A tyrosine on one of the target's helices is the landmark of this site, surrounded by several side chains of the starting binder. The target is an RNA polymerase sigma-70 region 4 domain-containing protein from Bacillota, and its partner is a helical minibinder of 93 residues.

Target sequence: MKTFSMIREDLKNIRYYYSRQKEMTNSARIVGESTILKTIEAYNAAICQASPKLYELYVCMYVENKTQEAAAEEFGYAREHITRLNKQLLRFLQNHLTA

Starting binder: MSIAEYFAELARRLAELLRRDRSREAREAERGVRRIAEILRAGREPSREELERTARLARRKKRDFDIDNPAFDVLFFLTESIYALLERQAARQ

Predicted structure:
């Protein structure tokens, strides 16, 4: 079972992937496919089982690469509520990731 | 670009971007990637242990940077490129 620290690291790498997809393709041509794609598949599979609010938070912060401040504005929540919701997301992922 | 040339470029960029970083992780990661590039240029295959050690050091150092920092770029691709080499080695079993 992954710790919160490991999940935060995975999520940071996922954010990076979506922000740098052209460079990812170029690297794959030279050295081969990155293992991050398997991680993304596992996280997407888990997120498909999540509540709509956690799903939308994941997309907002880790696919669209928005800050917690921007997510708070988008959802109409206080910043502290986004922090709590993100912790719920981490707990959900911890409980639903198989590897 | 060959795999050896790719690792050599990663080594050069890492040395430049981390030249003022005095941490043991940065110095050892830089030495590790340079060694990997030298082995590949010689037409040899780096050991699994050397690849794994260098990847751990680079991954650990990557935690110090945000995704918009150029050092994160180099450390991310270094780590992923080493994992790709490890997968190729495992597939030969």
């Amino acid at each position: 079972m992954k710790t919160f620290s490991m999940i935060r690291e995975d999520l940071k790498n996922i954010r990076y992937y979506y922000s740098r997809q052209k460079e990812m393709t170029n690297s794959a041509r030279i050295v081969g496919e990155s293992t991050i794609l398997k991680t993304i598949e596992a996280y997407n599979a888990a997120i498909c089982q999540a509540s709509p609010k956690l799903y939308e938070l994941y997309v907002c912060m880790y696919v669209e690469n928005k800050t917690q401040e921007a997510a708070a504005e988008e959802f109409g929540y206080a910043r502290e509520h986004i922090t709590r919701l993100n912790k719920q997301l981490l707990r959900f992922l911890q409980n639903h990731l198989t590897a | 670009m060959s795999i050896a040339e790719y690792f050599a470029e990663l080594a050069r960029r890492l040395a430049e971007l981390l030249r003022r970083d005095r941490s043991r992780e940065a110095r050892e990661a830089e030495r590790g990637v340079r060694r990997i590039a030298e082995i590949l240029r010689a037409g040899r295959e780096p050991s699994r242990e050397e690849l794994e050690r260098t990847a751990r050091l680079a991954r650990r150092k990557k935690r110090d940077f945000d995704i918009d920092n150029p050092a994160f770029d180099v450390l991310f691709f270094l780590t992923e490129s080493i994992y790709a080499l490890l997968e190729r080695q495992a597939a030969r079993q």

Every structure and binding outcome here is predicted rather than measured. The landmark tyrosine is the target's Y16. Substitutions are always in the binder, and each mutant is compared with the parent sequence, meaning the best design so far.

## Mutant 1: D73P

In binder helix 4, D73 hydrogen-bonds to the target's Y16, rests against it and forms a salt bridge with R20. What does D73P do?

The mutant is a poorer predicted binder and is dropped. Proline still touches Y16 but makes neither polar interaction, and it may also strain the helix.

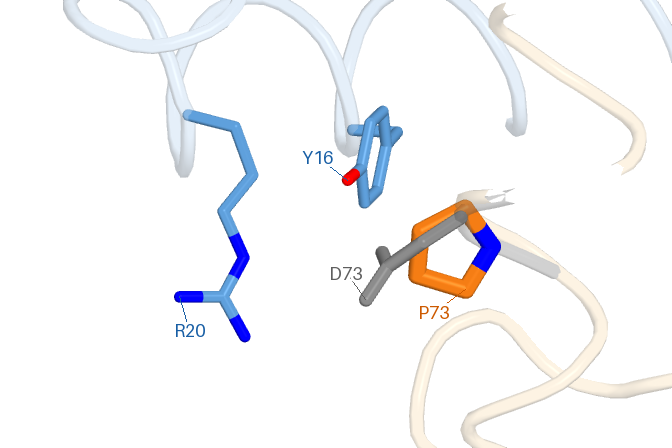
D73P beside Y16 and R20, with the old side chain gray, the new one orange and target residues blue. These views use one predicted model apiece and draw its polar contacts as dashes; the text follows the consensus of the predictions, so the two can differ.

## Mutant 2: E80Y and Y83E

Further along helix 4, E80 hydrogen-bonds to the target's S34 and T35, while Y83 grazes T35. How do E80Y and Y83E fare together?

They give a far better predicted binder, which becomes the parent sequence. Y80 nestles among the target's M24, S27, A28, V31, S34, I36 and L37, hydrogen-bonding to the G32 backbone and, through its own backbone, to S34. E83 only skims the target. Filling this largely nonpolar pocket with a ring probably explains the gain, though neither substitution is tested alone.

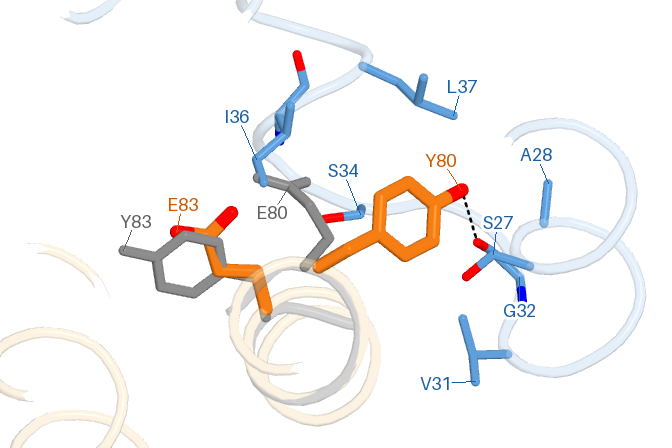
E80Y and Y83E with target S27, A28, V31, G32, S34, I36 and L37.

## Mutant 3: D73F and F76I

Binder D73 engages the target's Y16 and R20, and F76, a turn away, lies against N13, Y16 and M24. What follows from D73F with F76I?

The result is a far poorer predicted binder, and both are discarded. It cannot be placed reliably on the target, so contacts cannot show which substitution is responsible.

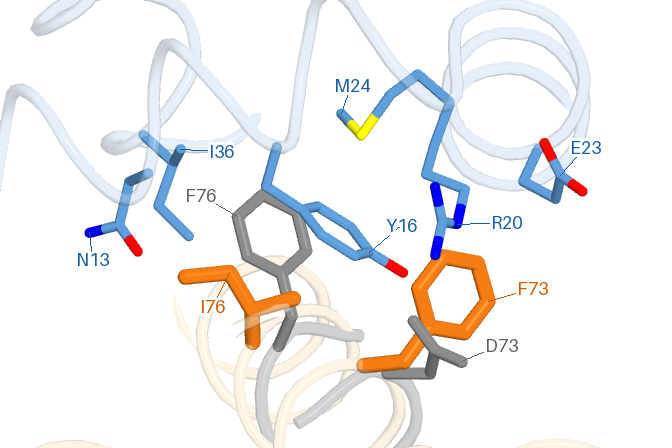
D73F and F76I laid onto the parent's pose, near target N13, Y16, R20 and M24.

## Mutant 4: F76Y and E87N

F76Y adds a hydroxyl to the ring facing target N13, Y16 and M24. E87N replaces a helix 4 glutamate that hydrogen-bonds to target T35 and pairs with K38. What is their effect?

This is a poorer predicted binder, so the parent sequence stays. Y76 keeps those neighbors and hydrogen-bonds to the N13 backbone, but N87 loses the T35 bond and the salt bridge. The cost could lie in that loss or in burying a hydroxyl.

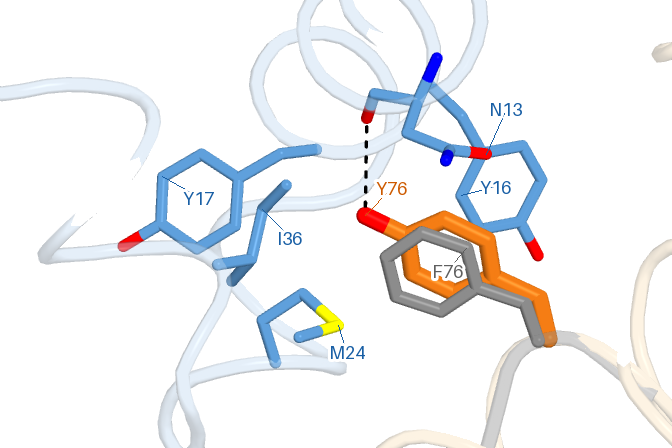
F76Y among target N13, Y16, Y17, M24 and I36.

## Mutant 5: F77H

F77, in helix 4, leans on the target's Y16, E23, M24 and S27. How does F77H compare?

It is a better predicted binder and is carried forward. Histidine stays against Y16, E23 and M24 while adding hydrogen bonds to Y16 and S27. A polar ring seems to suit a patch lined with hydroxyl groups.

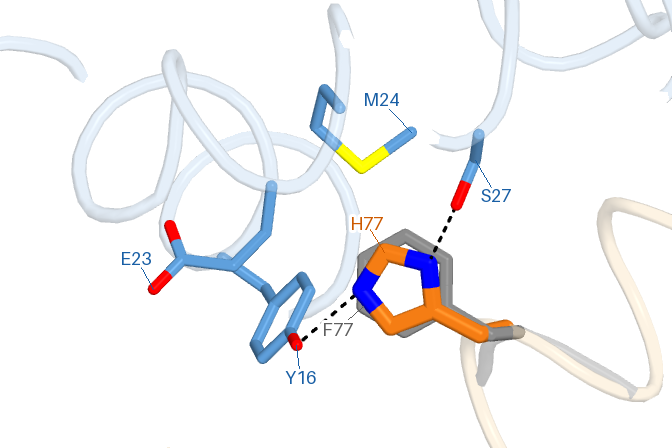
F77H with target Y16, E23, M24 and S27.

## Mutant 6: E25D

E25, in binder helix 2, has no lasting contact with the target. Does E25D matter?

Predicted binding is about the same, and E25 stays. The aspartate also makes no steady contact, which probably explains why.

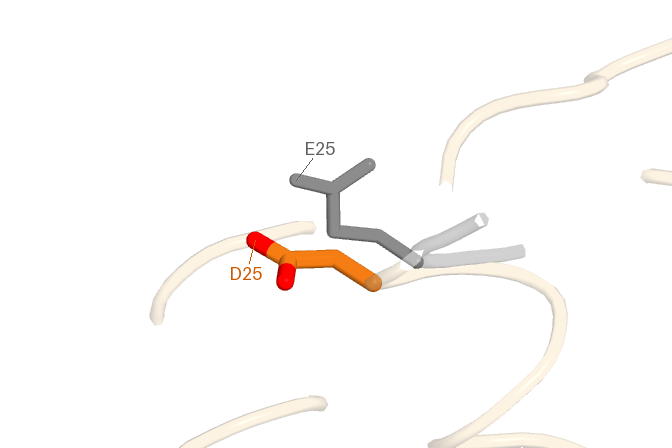
E25D, with no target residue close enough to draw.

## Mutant 7: M1S

The binder's first residue, M1, brushes target I30. What comes of M1S?

The mutant is a comparable predicted binder and is not kept. Serine makes no lasting contact, and binder I3 and R88 lose theirs with target V31, suggesting that these are dispensable.

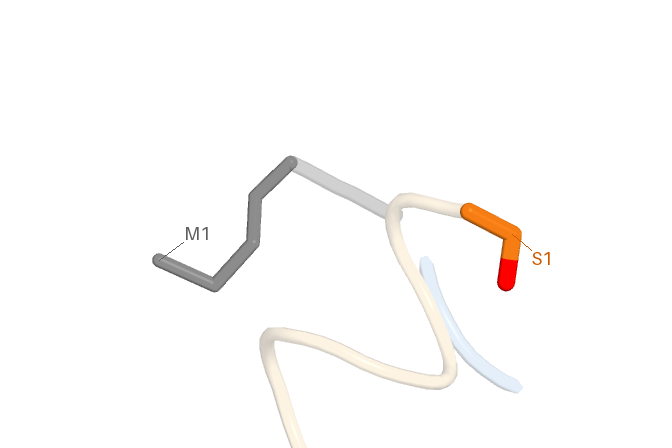
M1S, with the old binder laid onto the new pose.

## Mutant 8: S2N

Next in the binder's opening loop, S2 lightly touches target I30. How does S2N do?

Predicted binding hardly moves, so S2 remains. Asparagine touches I30 just as lightly, apparently adding nothing.

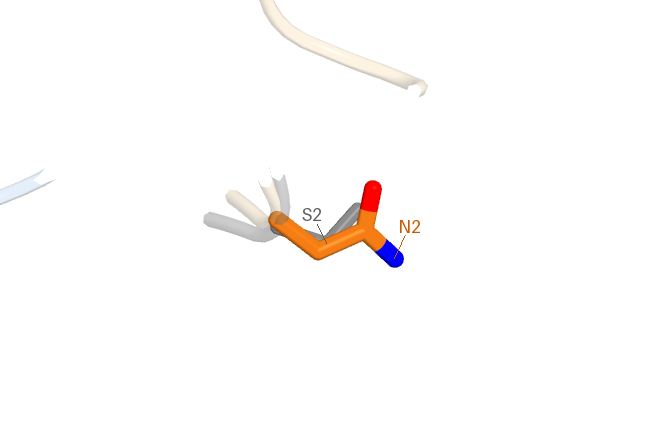
S2N, with no target residue in drawing range.

## Mutant 9: S81V

S81, in helix 4, sits against the target's V31. What happens with S81V?

A better predicted binder results and becomes the parent sequence. Valine only grazes V31, so its own contacts do not explain the gain. Elsewhere, binder Y6 settles against target S27 and binder E87 bonds to the target's T35 backbone, while the salt bridge from binder D73 to target R20 is among the contacts lost. The binder may sit slightly differently.

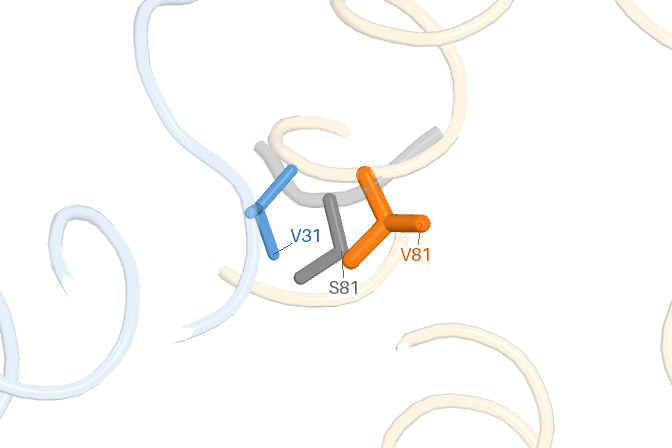
S81V beside target V31.

## Mutant 10: R88Q

Late in helix 4, R88 hydrogen-bonds to the backbone of target V31. What does R88Q change?

It is neither a better nor a poorer predicted binder, and R88 stays. Glutamine scarcely reaches V31, so that bond appears to contribute little.

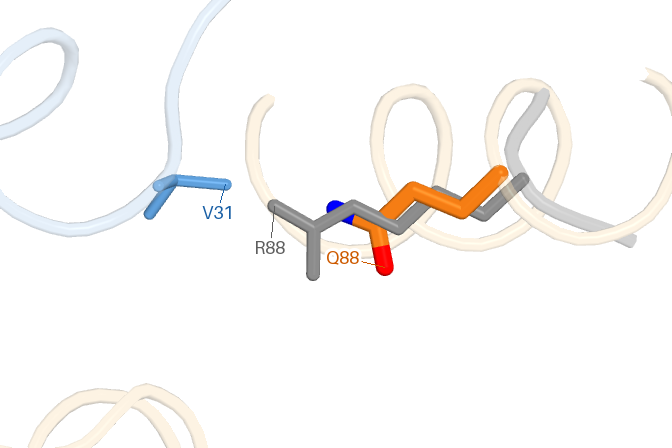
R88Q near target V31.

## Mutant 11: E87D

Binder E87 lies against the target's T35 and K38, with hydrogen bonds to the first and a salt bridge to the second. How does shortening it through E87D turn out?

The mutant is a similar predicted binder and is set aside. Aspartate keeps the T35 hydrogen bonds but loses the salt bridge, which therefore looks optional.

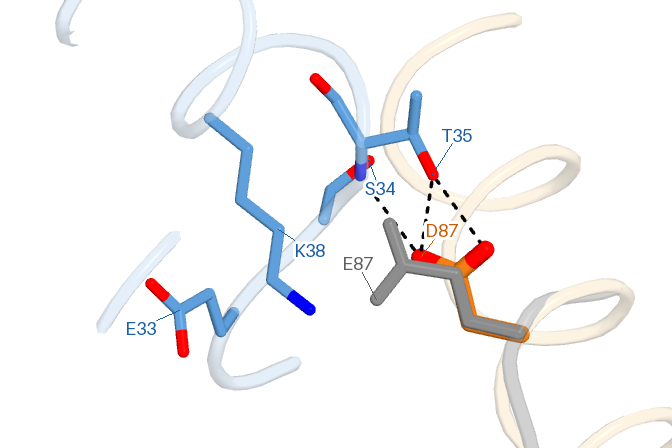
E87D with target E33, S34, T35 and K38.

## Mutant 12: D73G

Binder D73 still touches and hydrogen-bonds to target Y16. What if D73G removes its side chain?

Predicted binding is essentially unchanged, and D73 is retained. Glycine makes only faint contact with Y16, so the side chain seems expendable here. The earlier cost of proline may reflect its backbone constraints, or the R20 salt bridge that its parent still had.

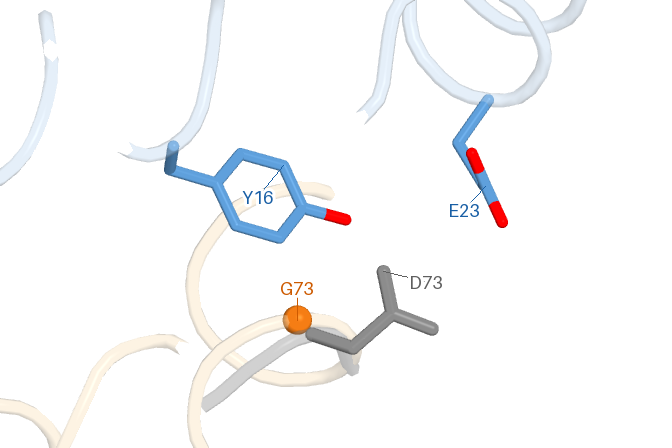
D73G beside target Y16 and E23.

## Mutant 13: K62E and F72P

K62, in helix 3, hydrogen-bonds to target N13, and F72, early in helix 4, rests on target K12 and Y16. Where do K62E and F72P lead?

They yield a far poorer predicted binder, with no dependable placement, and are dropped. Charge reversal, loss of the ring or proline's rigidity could each contribute.

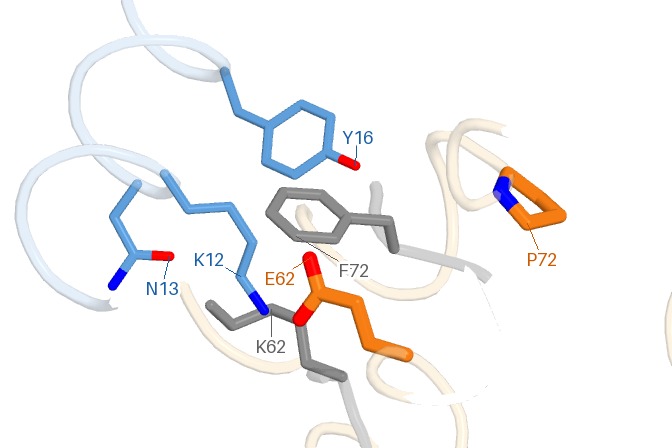
K62E and F72P with target K12, N13 and Y16.

## Mutant 14: H77T

Binder H77 bridges the target's Y16 and S27 with hydrogen bonds and contacts E23 and M24. What does H77T bring?

This mutant is a far poorer predicted binder, so histidine stays. Threonine only skims Y16 and S27, and binder Y80 loses some of its pocket contacts. Since phenylalanine also serves at 77, ring size probably matters, with polarity a bonus.

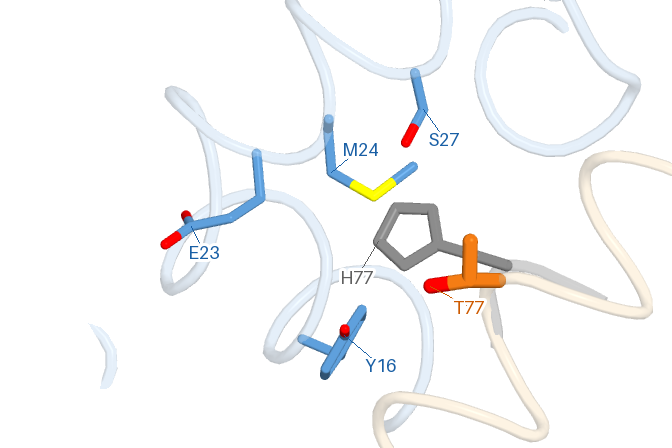
H77T facing target Y16, E23, M24 and S27.

## Mutant 15: D66H and F76V

D66, in a binder loop, grazes target K12, while F76 presses on target N13, Y16, M24 and I36. How do D66H and F76V perform?

Together they make a far poorer predicted binder, and neither is kept. H66 has no stable contact, and V76 retains only Y16. The lost ring is the likelier cause, although the pairing prevents certainty.

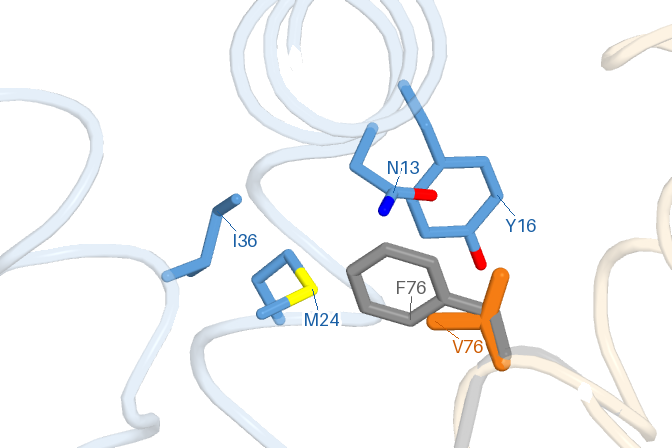
F76V with target N13, Y16, M24 and I36.

## Mutant 16: E9Q and D73G

The binder's E9, in helix 1, makes no persistent target contact, while D73 bonds to target Y16. What results from E9Q with D73G?

The mutant is a roughly equal predicted binder, and the parent sequence stands. Q9 stays off the interface and G73 brushes Y16, consistent with D73G alone.

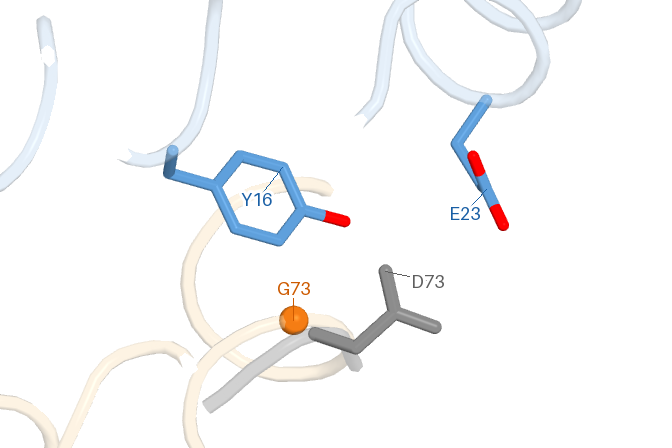
D73G near target Y16 and E23.

## Mutant 17: F72K

The ring of binder F72 lies across the target's K12 and Y16. What is the effect of F72K?

A far poorer predicted binder emerges and is rejected. No reliable bound arrangement is found. Lysine plausibly sacrifices aromatic packing while bringing a positive charge near K12.

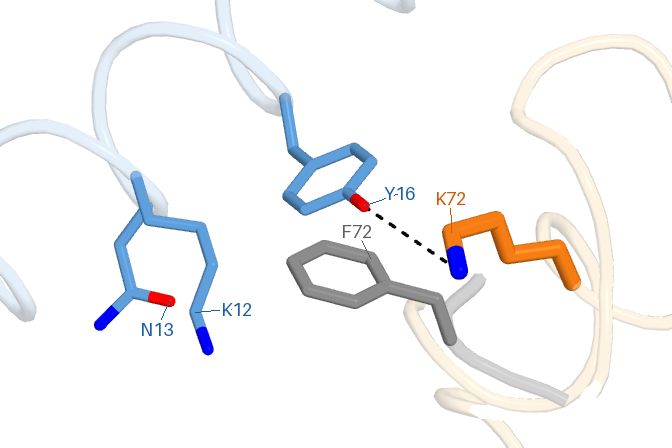
F72K with target K12, N13 and Y16.

## Mutant 18: I3V

I3, in helix 1, rests on target V31. How does I3V fare?

Predicted binding stays level, and I3 remains. The shorter valine just reaches target I30 and V31, suggesting that close packing at this edge matters little.

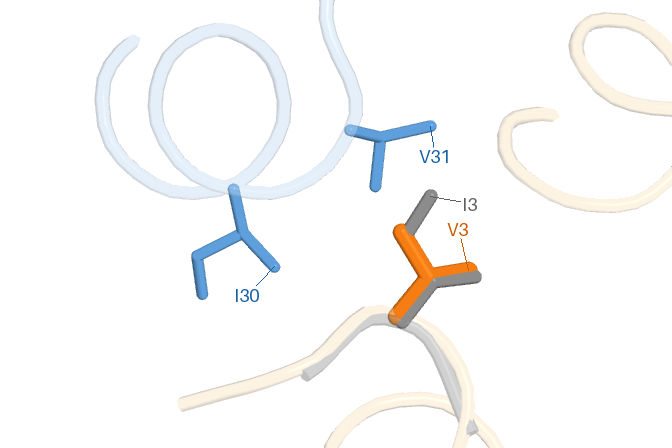
I3V beside target I30 and V31.

## Mutant 19: S2T and D73G

Binder S2 skims target I30, and D73 hydrogen-bonds to target Y16. What do S2T and D73G do together?

They give a comparable predicted binder and are not adopted. T2 grazes I30 and G73 grazes Y16, fitting the tolerance already seen at both positions.

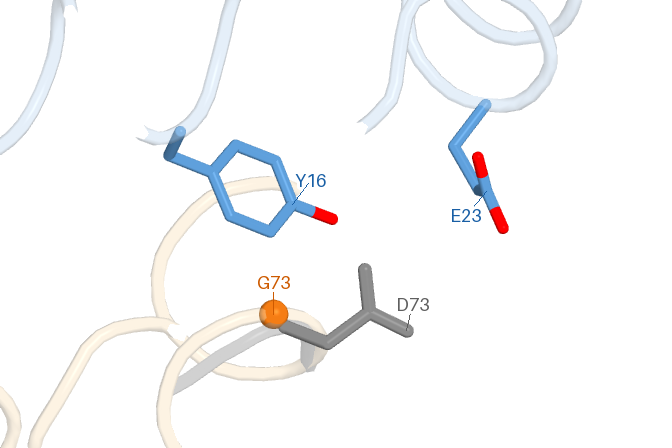
D73G with target Y16 and E23.

## What the target wants

The best design carries F77H, E80Y, S81V and Y83E. It is a far better predicted binder than the start, with a confidently modelled interface.

Final sequence: MSIAEYFAELARRLAELLRRDRSREAREAERGVRRIAEILRAGREPSREELERTARLARRKKRDFDIDNPAFDVLFHLTYVIEALLERQAARQ

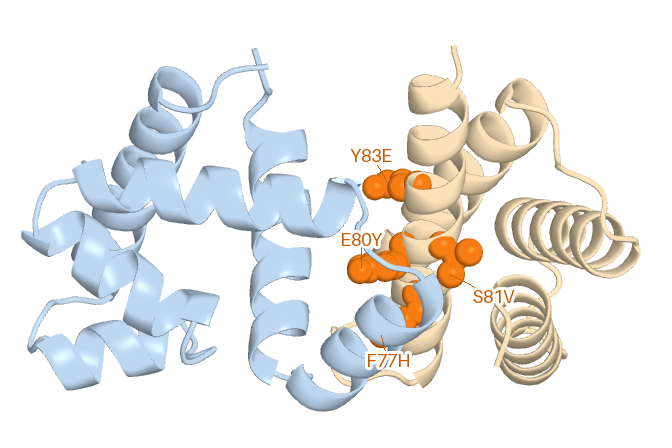
The final complex, with the target pale blue, the binder pale orange and side chains that differ from the start as orange spheres.

The predictions favor a row of rings along binder helix 4. F72 covers the target's K12 and Y16, and F76 spans its N13, Y16, M24 and I36. Binder H77 combines packing with hydrogen bonds to target Y16 and S27, while binder Y80, introduced together with E83, fills the pocket around target M24, V31, I36 and L37. Valine is preferred to serine at binder position 81, for unclear reasons.

The predictions disfavor lysine at binder position 72, proline at 73 and threonine at 77. Every mutant replacing F76 also does worse, though always alongside another substitution. Keeping hydrogen bonds from position 87 to target T35 may matter more than reaching K38. The substitutions tried at the binder's N-terminus and at positions 9, 25 and 88 leave predicted binding much as it is.